Mutational analysis of a nanobody designed against a Salinibacter ruber protein

The target is a nucleotidyltransferase domain-containing protein from Salinibacter ruber.

Target sequence: MTVSATNRSKTPPDTSQFARRIIKRLRGIGVRKIILFGSQVWGEPHSDSDLDVLVVLGDSEDPRTSAEKAALYRRVSRPLRDLQREWPLDLLVHSEGMHRNFRARDSAFVRKVLDEGKVIYDASD

Starting nanobody sequence: EVQLVESGGGLVQPGGSLRLSCTTSTSMKRIYALGWYRQAPGKQRELVASIIGRDFITYADSMKGRFTISRDNARNTVFLEMNNLTTEDTAVYYCNAAADRDDDDDGDYWGQGTQVTVSS

Here is the predicted structure of the unmutated complex.
């Protein structure tokens, strides 16, 4: 019945509980760091926007091809697939080298993610 | 298995303050989510405050500005500082933790609770 599907999509989950589920799904794949950012984190309480998530993978070689970039992305997106049905994720996936390059760009976006994003997981902590 | 022990509850007058403590039996490095919940008589257990990861802190709307969650990783302790208390804050307060384990058993853990009573 299509009515049931409509009801399942109406309310986004609590961000703190959703963050716990993200960590639980990703803890075994070699994650270095997970950062939440964007409107859901920066105080826009009634946004229906995606949850913005940056995942930094440890022990991964920097991708050199589109196929390698896609594989890096899938390594993170596959464990999160059922969560995406409940709340769409805007997922950004970095190797450590990609993350170093990201930090080095020092744009307004980069600074906002790094200074105002919420680190929900860090393997070095 | 993670054990959580709350302390710091008690009787306090309206407008007063309390600080709750929760000590964990394992290193904070293994704990990726910490929280305080409360349950008043006849009510469901409700979130008060949580810390997820390093710095993602959430408060229930009614606690904003009055309550502060924090932690001391060296002492394996999470705190709840409660200010400007009212009789509506009377409840048993529970510490909660989610731990990152090497095996697949990755459950939530709860303390036994500490009573907070706000009475004039």
């Amino acid at each position: 019945m299509t009515v049931s599907a409509t009801n399942r999509s109406k309310t986004p989950p609590d961000t703190s509980q959703f963050a716990r589920r993200i960590i639980k799904r990703l803890r075994g794949i070699g994650v270095r760091k997970i950062i939440l950012f964007g409107s859901q984190v920066w105080g826009e309480p009634h946004s229906d926007s995606d949850l913005d998530v940056l995942v930094v993978l440890g022990d991964s070689e920097d991708p050199r091809t589109s196929a390698e970039k896609a594989a890096l992305y899938r390594r993170v997106s596959r464990p999160l697939r059922d969560l995406q049905r409940e709340w769409p994720l805007d997922l950004l996936v970095h190797s450590e080298g990609m993350h170093r390059n990201f930090r080095a760009r020092d744009s307004a976006f980069v600074r906002k993610v790094l200074d105002e994003g919420k680190v929900i997981y860090d393997a070095s902590d | 298995e993670v054990q959580l022990v709350e302390s710091g509850g008690g009787l306090v007058q309206p407008g007063g303050s309390l600080r709750l403590s929760c000590t964990t039996s394992t290193s904070m490095k293994r704990i990726y989510a910490l929280g305080w919940y409360r349950q008043a008589p006849g009510k469901q257990r409700e979130l008060v405050a949580s810390i997820i990861g390093r710095d993602f802190i959430t408060y229930a709307d009614s606690m904003k500005g009055r309550f502060t969650i924090s932690r001391d990783n060296a002492r394996n302790t999470v705190f709840l500082e409660m200010n400007n208390l009212t009789t509506e804050d009377t409840a048993v307060y529970y510490c909660n933790a989610a731990a990152d384990r090497d095996d697949d058993d990755d459950g939530d853990y709860w303390g036994q609770g500490t009573q907070v009573t706000v009475s004039s």

All structures and binding effects described here are computed predictions, and experiments might show something different.

The first candidate carries D100F in CDR3 and is expected to be a stronger binder than the starting design. The binder's Asp100 lies against target Arg27 and forms a salt bridge with it. Phe100 gives up that charge pairing but stays against Arg27, and it also reaches target Ile23 and Tyr121. Covering this largely nonpolar patch with an aromatic ring appears to be worth more than the salt bridge. The mutation is carried forward.

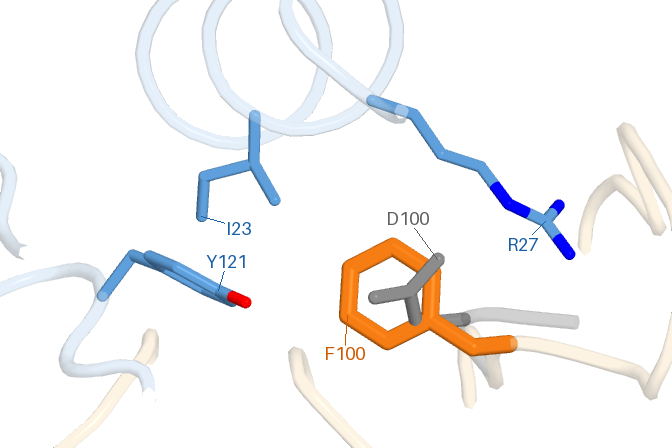
D100F beside target Ile23, Arg27 and Tyr121, with the old side chain in gray, the new one in orange and target residues in blue. Dashes in these pictures mark polar contacts in a single prediction; the text goes by what most predictions agree on, which may be fewer bonds.

The next candidate, F56Q/D105Q, is expected to bind far more weakly than the best design so far. In CDR2, Phe56 rests against target Thr15, Ala19, Leu36, Lys118 and Ile120, whereas Asp105 in CDR3 has no lasting contact. The mutant cannot be placed reliably on the target, so its contacts are unknown. Putting a polar amide on a mostly hydrophobic surface is the likelier cause, although the two mutations are not tested separately. Neither is kept.

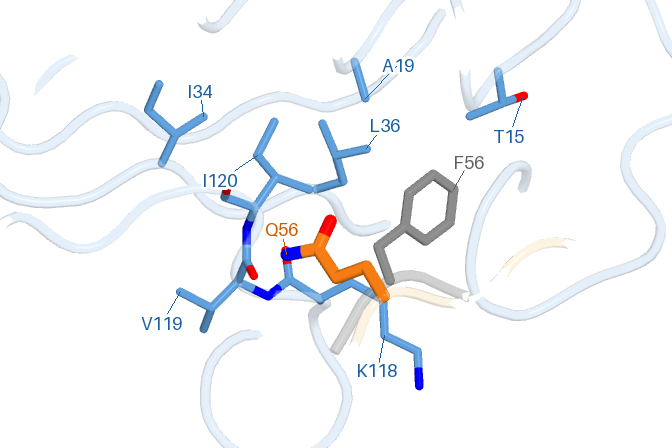
F56Q overlaid on the earlier design's pose, among target residues including Thr15, Ala19, Leu36 and Ile120.

With I52V/F56L, both in CDR2, the nanobody is expected to be a stronger binder. Val52 is one carbon smaller than isoleucine yet touches the same target residues, Ser16, Ala19, Arg20 and Ile120. Leu56 retains target Thr15, Lys118 and Ile120 but no longer reaches Ala19 or Leu36. The contacts alone do not explain the gain. Smaller side chains that remain hydrophobic may let the loop settle more comfortably, but neither mutation can be credited alone. Both join D100F in the best design so far.

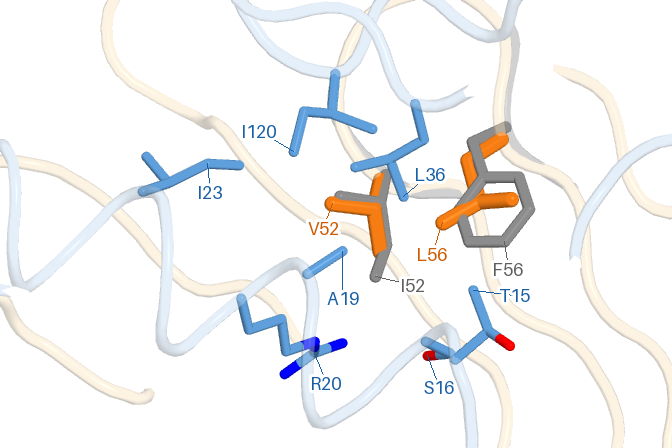
I52V and F56L with target Thr15, Ser16, Ala19, Arg20, Leu36 and Ile120.

D55E, in the same loop, gives a predicted weaker binder. The binder's Asp55 sits against target Lys118 and Val119 and hydrogen bonds to the Val119 backbone, in part through its own backbone. Glu55 preserves all of this, along with the negative charge, so the loss has no evident source in the contacts. The extra methylene may simply add flexibility without adding an interaction. Asp55 is retained.

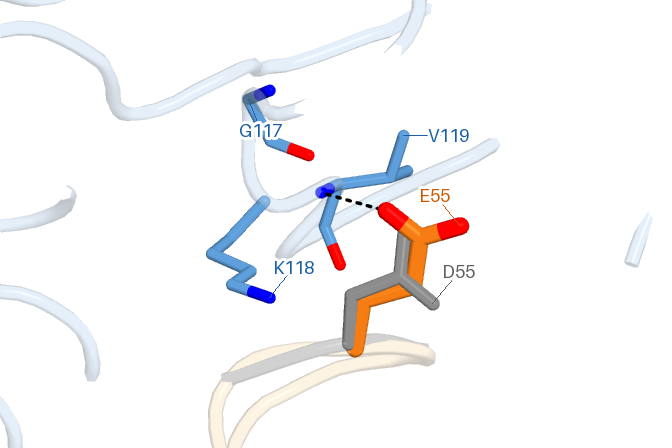
D55E next to target Gly117, Lys118 and Val119.

Combining a CDR1 and a CDR2 mutation, Y32R/D55N is expected to be a much weaker binder. Beforehand, the binder's Tyr32 leans on target Arg20 and Ile23 while its Asp55 bonds to the target backbone at Val119. Afterwards, no dependable binding geometry emerges. Arg32 would bring a positive charge to a target helix that already displays Arg20 and Lys24, and Asn55 removes a negative charge beside target Lys118. Either could be unfavorable on so basic a surface, and the pair is discarded.

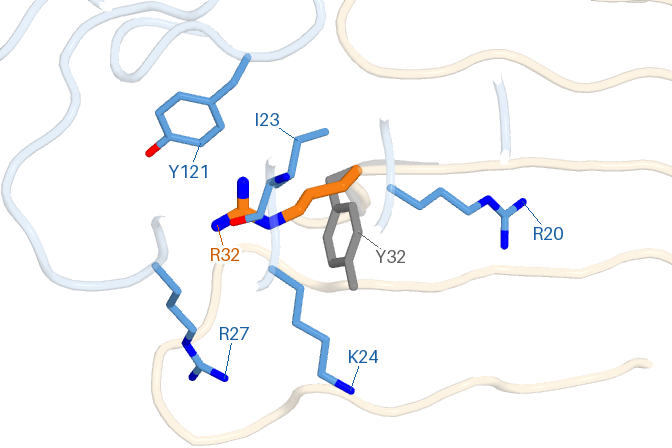
Y32R superimposed on the earlier design's pose, with target Arg20, Ile23, Lys24, Arg27 and Tyr121.

For S50D/V52I in CDR2, predicted binding is about the same as for the best design so far. Asp50 keeps the hydrogen bond that Ser50 makes to target Ser16 and adds a salt bridge to target Arg20. The restored Ile52 meets the same residues as valine. The salt bridge may only repay the cost of stripping water from the carboxylate, or a gain at one position may offset a loss at the other. The design keeps Ser50 and Val52.

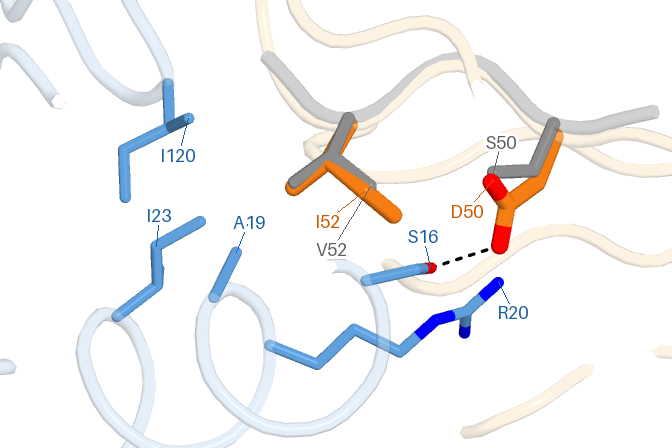
S50D and V52I with target Ser16, Ala19, Arg20, Ile23 and Ile120.

The T58M candidate is expected to be neither a stronger nor a weaker binder. Thr58, at the end of CDR2, touches target Ser16, and the longer methionine extends to target Thr15 as well. The added reach brings no apparent benefit, perhaps because holding a flexible side chain in place costs about as much as the contact returns. The mutation is not adopted.

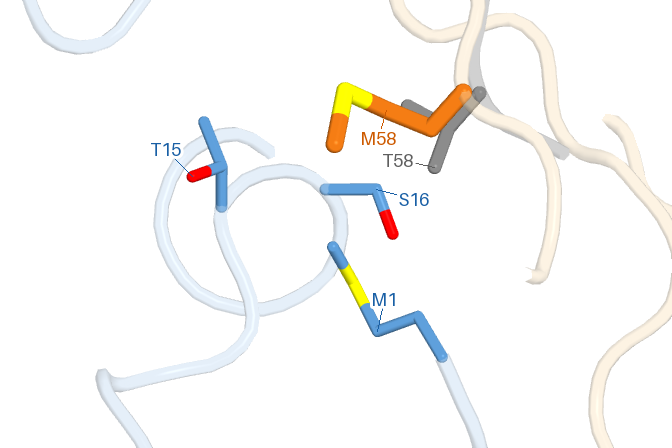
T58M near target Met1, Thr15 and Ser16.

T58V/D105E yields what is expected to be a stronger binder. Val58 contacts target Ser16 just as threonine does, with a similar branched shape but a methyl group in place of the hydroxyl. In CDR3, Asp105 only grazes target Arg27, and Glu105 has no persistent partner. A less polar residue at position 58 may be easier to bury, but the contacts reveal no clear gain and a contribution from Glu105 cannot be excluded. This candidate becomes the best design so far.

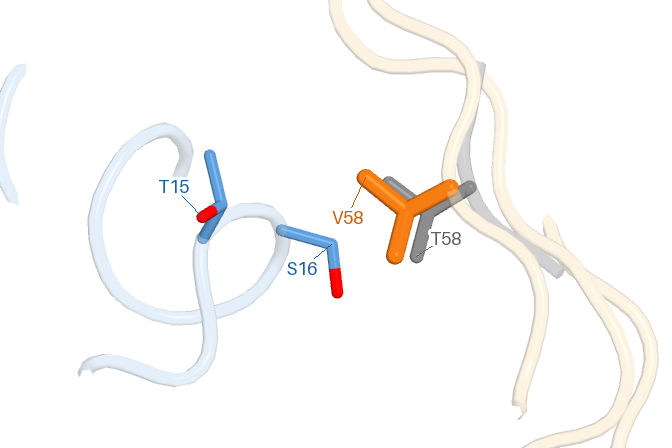
T58V beside target Thr15 and Ser16.

Introducing L34P in CDR1 is predicted to weaken binding. Leu34 makes only glancing contact with target Arg20, and Pro34 makes none that lasts, so little is lost directly. Proline lacks a backbone NH and restricts the conformation of the chain. It may therefore disturb the neighboring binder residues Tyr32 and Ala33, which both rest on Arg20. Leu34 stays.

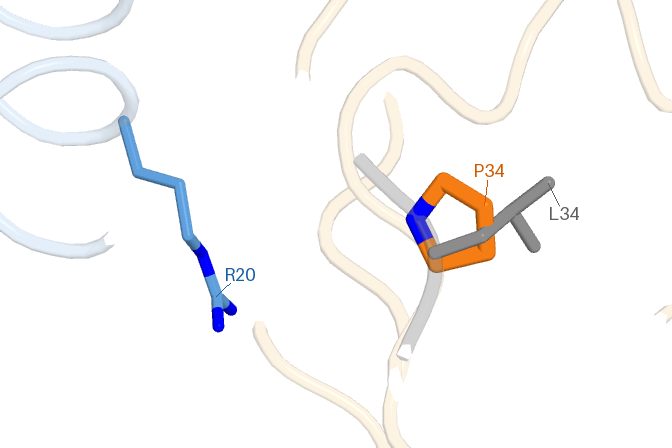
L34P with target Arg20.

The candidate bearing V58H is expected to be a far weaker binder. His58 still touches target Ser16, as valine does, but interactions disappear elsewhere in CDR2. The binder's Arg54 no longer lies against target Asp122, and its Asp55 loses both its packing and its backbone-to-backbone hydrogen bond with target Val119. This suggests that the rigid imidazole ring, unlike flexible methionine, cannot be accommodated without shifting the loop along the target strand. Val58 is kept.

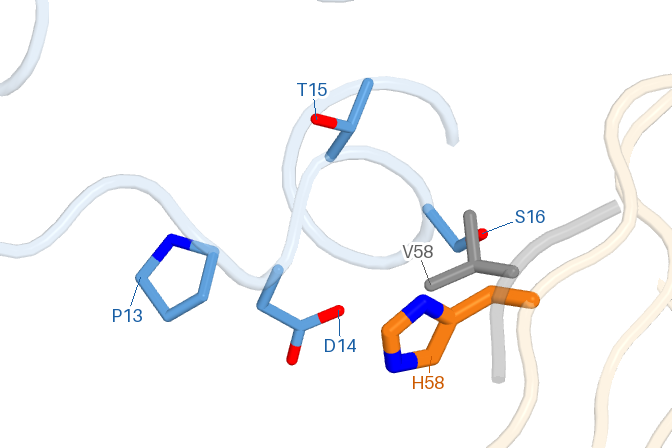
V58H alongside target Pro13, Asp14, Thr15 and Ser16.

When V52T/N96M is introduced, the prediction is again for a much weaker binder. Val52 normally nestles among target Ser16, Ala19, Arg20 and Ile120, and Asn96 in CDR3 hydrogen bonds to the same Arg20. The mutant gives no trustworthy model of the complex. Threonine would place a hydroxyl in a partly hydrophobic site, and methionine lacks the amide oxygen with which asparagine can accept a hydrogen bond. Either or both may be responsible, and neither is carried forward.

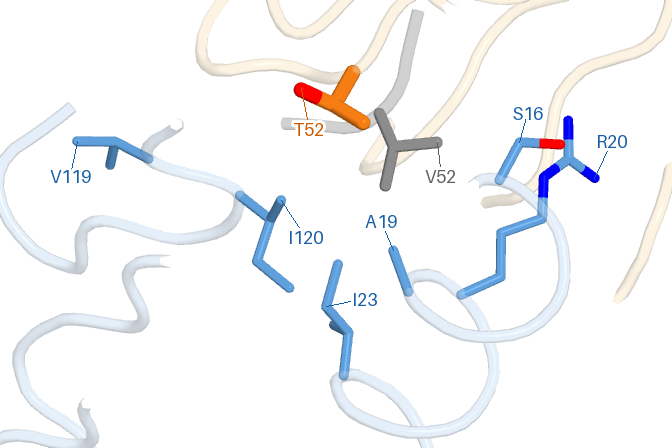
V52T placed on the earlier design's pose, among target residues including Ser16, Ala19, Arg20 and Ile120.

R54P/F100Y alters CDR2 and CDR3 together and is expected to make a weaker binder. Arg54 forms salt bridges with target Asp122 and Asp125 and a backbone hydrogen bond with target Val119, despite lying near the like charge of target Lys33. Pro54, with neither a charge nor a backbone NH, merely touches Val119 and Ile120. Meanwhile, Tyr100 keeps target Arg27 but loses Ile23 and Tyr121. Both mutations remove plausible sources of affinity in the model, and both are set aside.

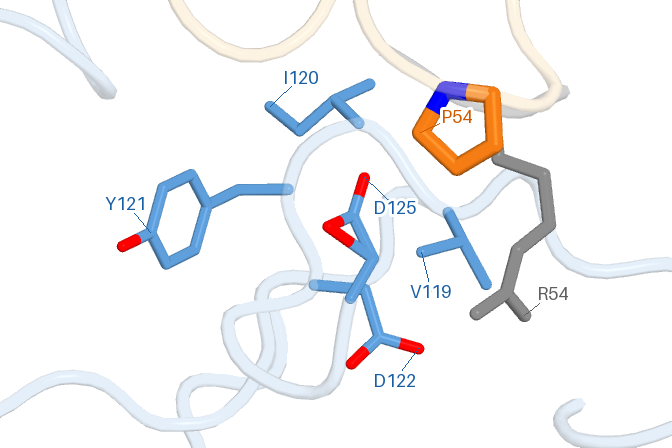
R54P with target Val119, Ile120, Tyr121, Asp122 and Asp125.

Within CDR3, F100Y/D106P is also predicted to bind more weakly than the best design so far. Pro106 settles against target Lys24, which Asp106 only brushes, but Tyr100 once more contacts target Arg27 without Ile23 or Tyr121. The recurrence suggests that the added hydroxyl keeps the ring off the nonpolar patch. Tyrosine is accompanied by a proline in both candidates, however, so its own effect is not isolated. The pair is dropped.

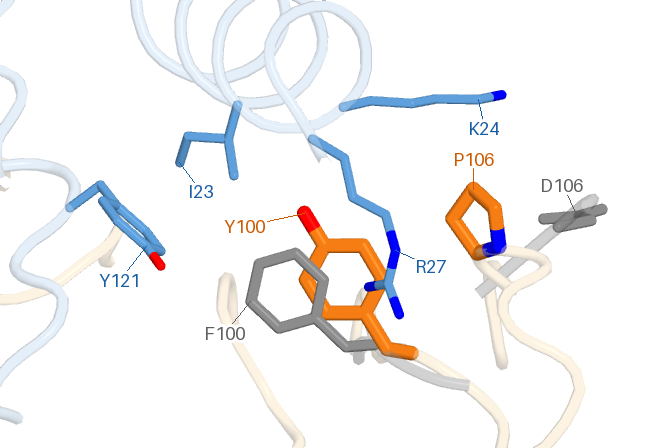
F100Y and D106P with target Ile23, Lys24, Arg27 and Tyr121.

The single mutation F100H is expected to produce a weaker binder. Whereas Phe100 lies against target Ile23, Arg27 and Tyr121, His100 makes only marginal contact with Ile23 and Tyr121. Histidine is smaller and more polar, so the site appears to need a substantial hydrophobic surface, which not every aromatic ring provides. Phe100 remains.

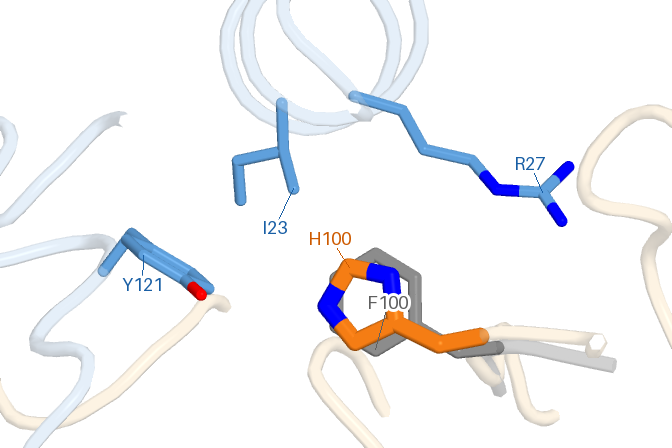
F100H beside target Ile23, Arg27 and Tyr121.

Y32F in CDR1 leaves expected binding essentially unchanged. Phe32 maintains the contacts of tyrosine with target Arg20 and Ile23 and adds Lys24. Elsewhere, the binder's Ser50 gains a hydrogen bond to target Arg20, and its Asp108 gains a salt bridge to target Lys24. The tyrosine hydroxyl thus seems dispensable, although it is unclear why the added contacts bring no advantage. The design retains Tyr32.

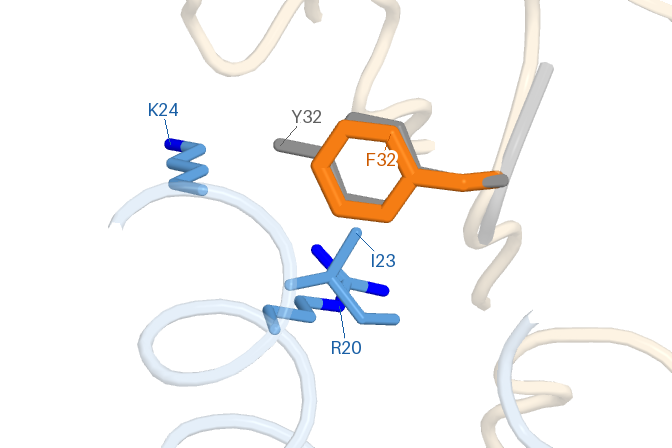
Y32F with target Arg20, Ile23 and Lys24.

With L56S/E105T, a far weaker binder is expected. Leu56 covers target Thr15, Lys118 and Ile120, the binder's Glu105 has no stable contact, and the mutant finds no convincing position on the target. Loss of the hydrophobic side chain at position 56 is the simplest explanation and agrees with F56Q/D105Q. Both candidates also remove a negative charge at position 105, though, which could matter near a basic surface. Neither mutation is kept.

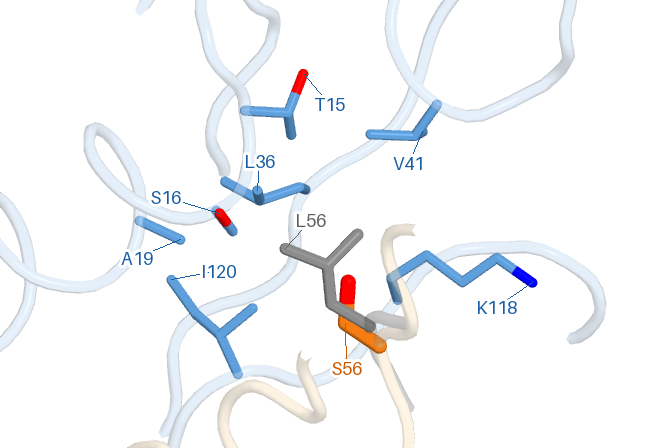
L56S overlaid on the earlier design's pose, among target residues including Thr15, Leu36, Lys118 and Ile120.

The best design overall is I52V/F56L/T58V/D100F/D105E. It is expected to be a much stronger binder than the starting nanobody, and its interface is modelled with confidence.

Final sequence: EVQLVESGGGLVQPGGSLRLSCTTSTSMKRIYALGWYRQAPGKQRELVASIVGRDLIVYADSMKGRFTISRDNARNTVFLEMNNLTTEDTAVYYCNAAAFRDDDEDGDYWGQGTQVTVSS

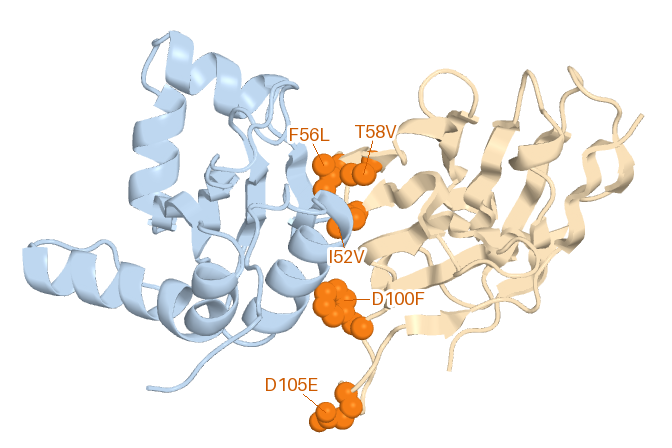
The final complex, with the target in pale blue, the binder in pale orange and side chains that differ from the start as orange spheres.

Taken together, the predictions favor a binder that engages both the target helix from Thr15 to Lys24 and the strand from Lys118 to Asp122. Hydrophobic side chains of suitable size carry much of this interface. Binder position 100 does best with phenylalanine, which spans target Ile23, Arg27 and Tyr121. In CDR2, the preferred combination is compact and aliphatic, with Val52 and Leu56 against target Ile120 and Val58 against target Ser16. At binder position 32, tyrosine and phenylalanine serve about equally.

The favored design also preserves its polar anchors. The binder's Arg54 and Asp55 pair with the target backbone at Val119, and Arg54 reaches target Asp122 and Asp125. Binder Asn96 and Asp108 hold target Arg20, while framework Tyr37 hydrogen bonds to target Gln17. The predictions argue against histidine at binder positions 58 and 100, glutamate at 55 and proline at 34. Less directly, since the evidence comes from paired mutations, they discourage polar residues at 52 and 56, tyrosine at 100, added positive charge facing the basic helix, and removal of Arg54 or Asn96. Additional contacts alone do not reliably improve predicted binding, which appears to depend more on matching the size and polarity of each side chain to its site.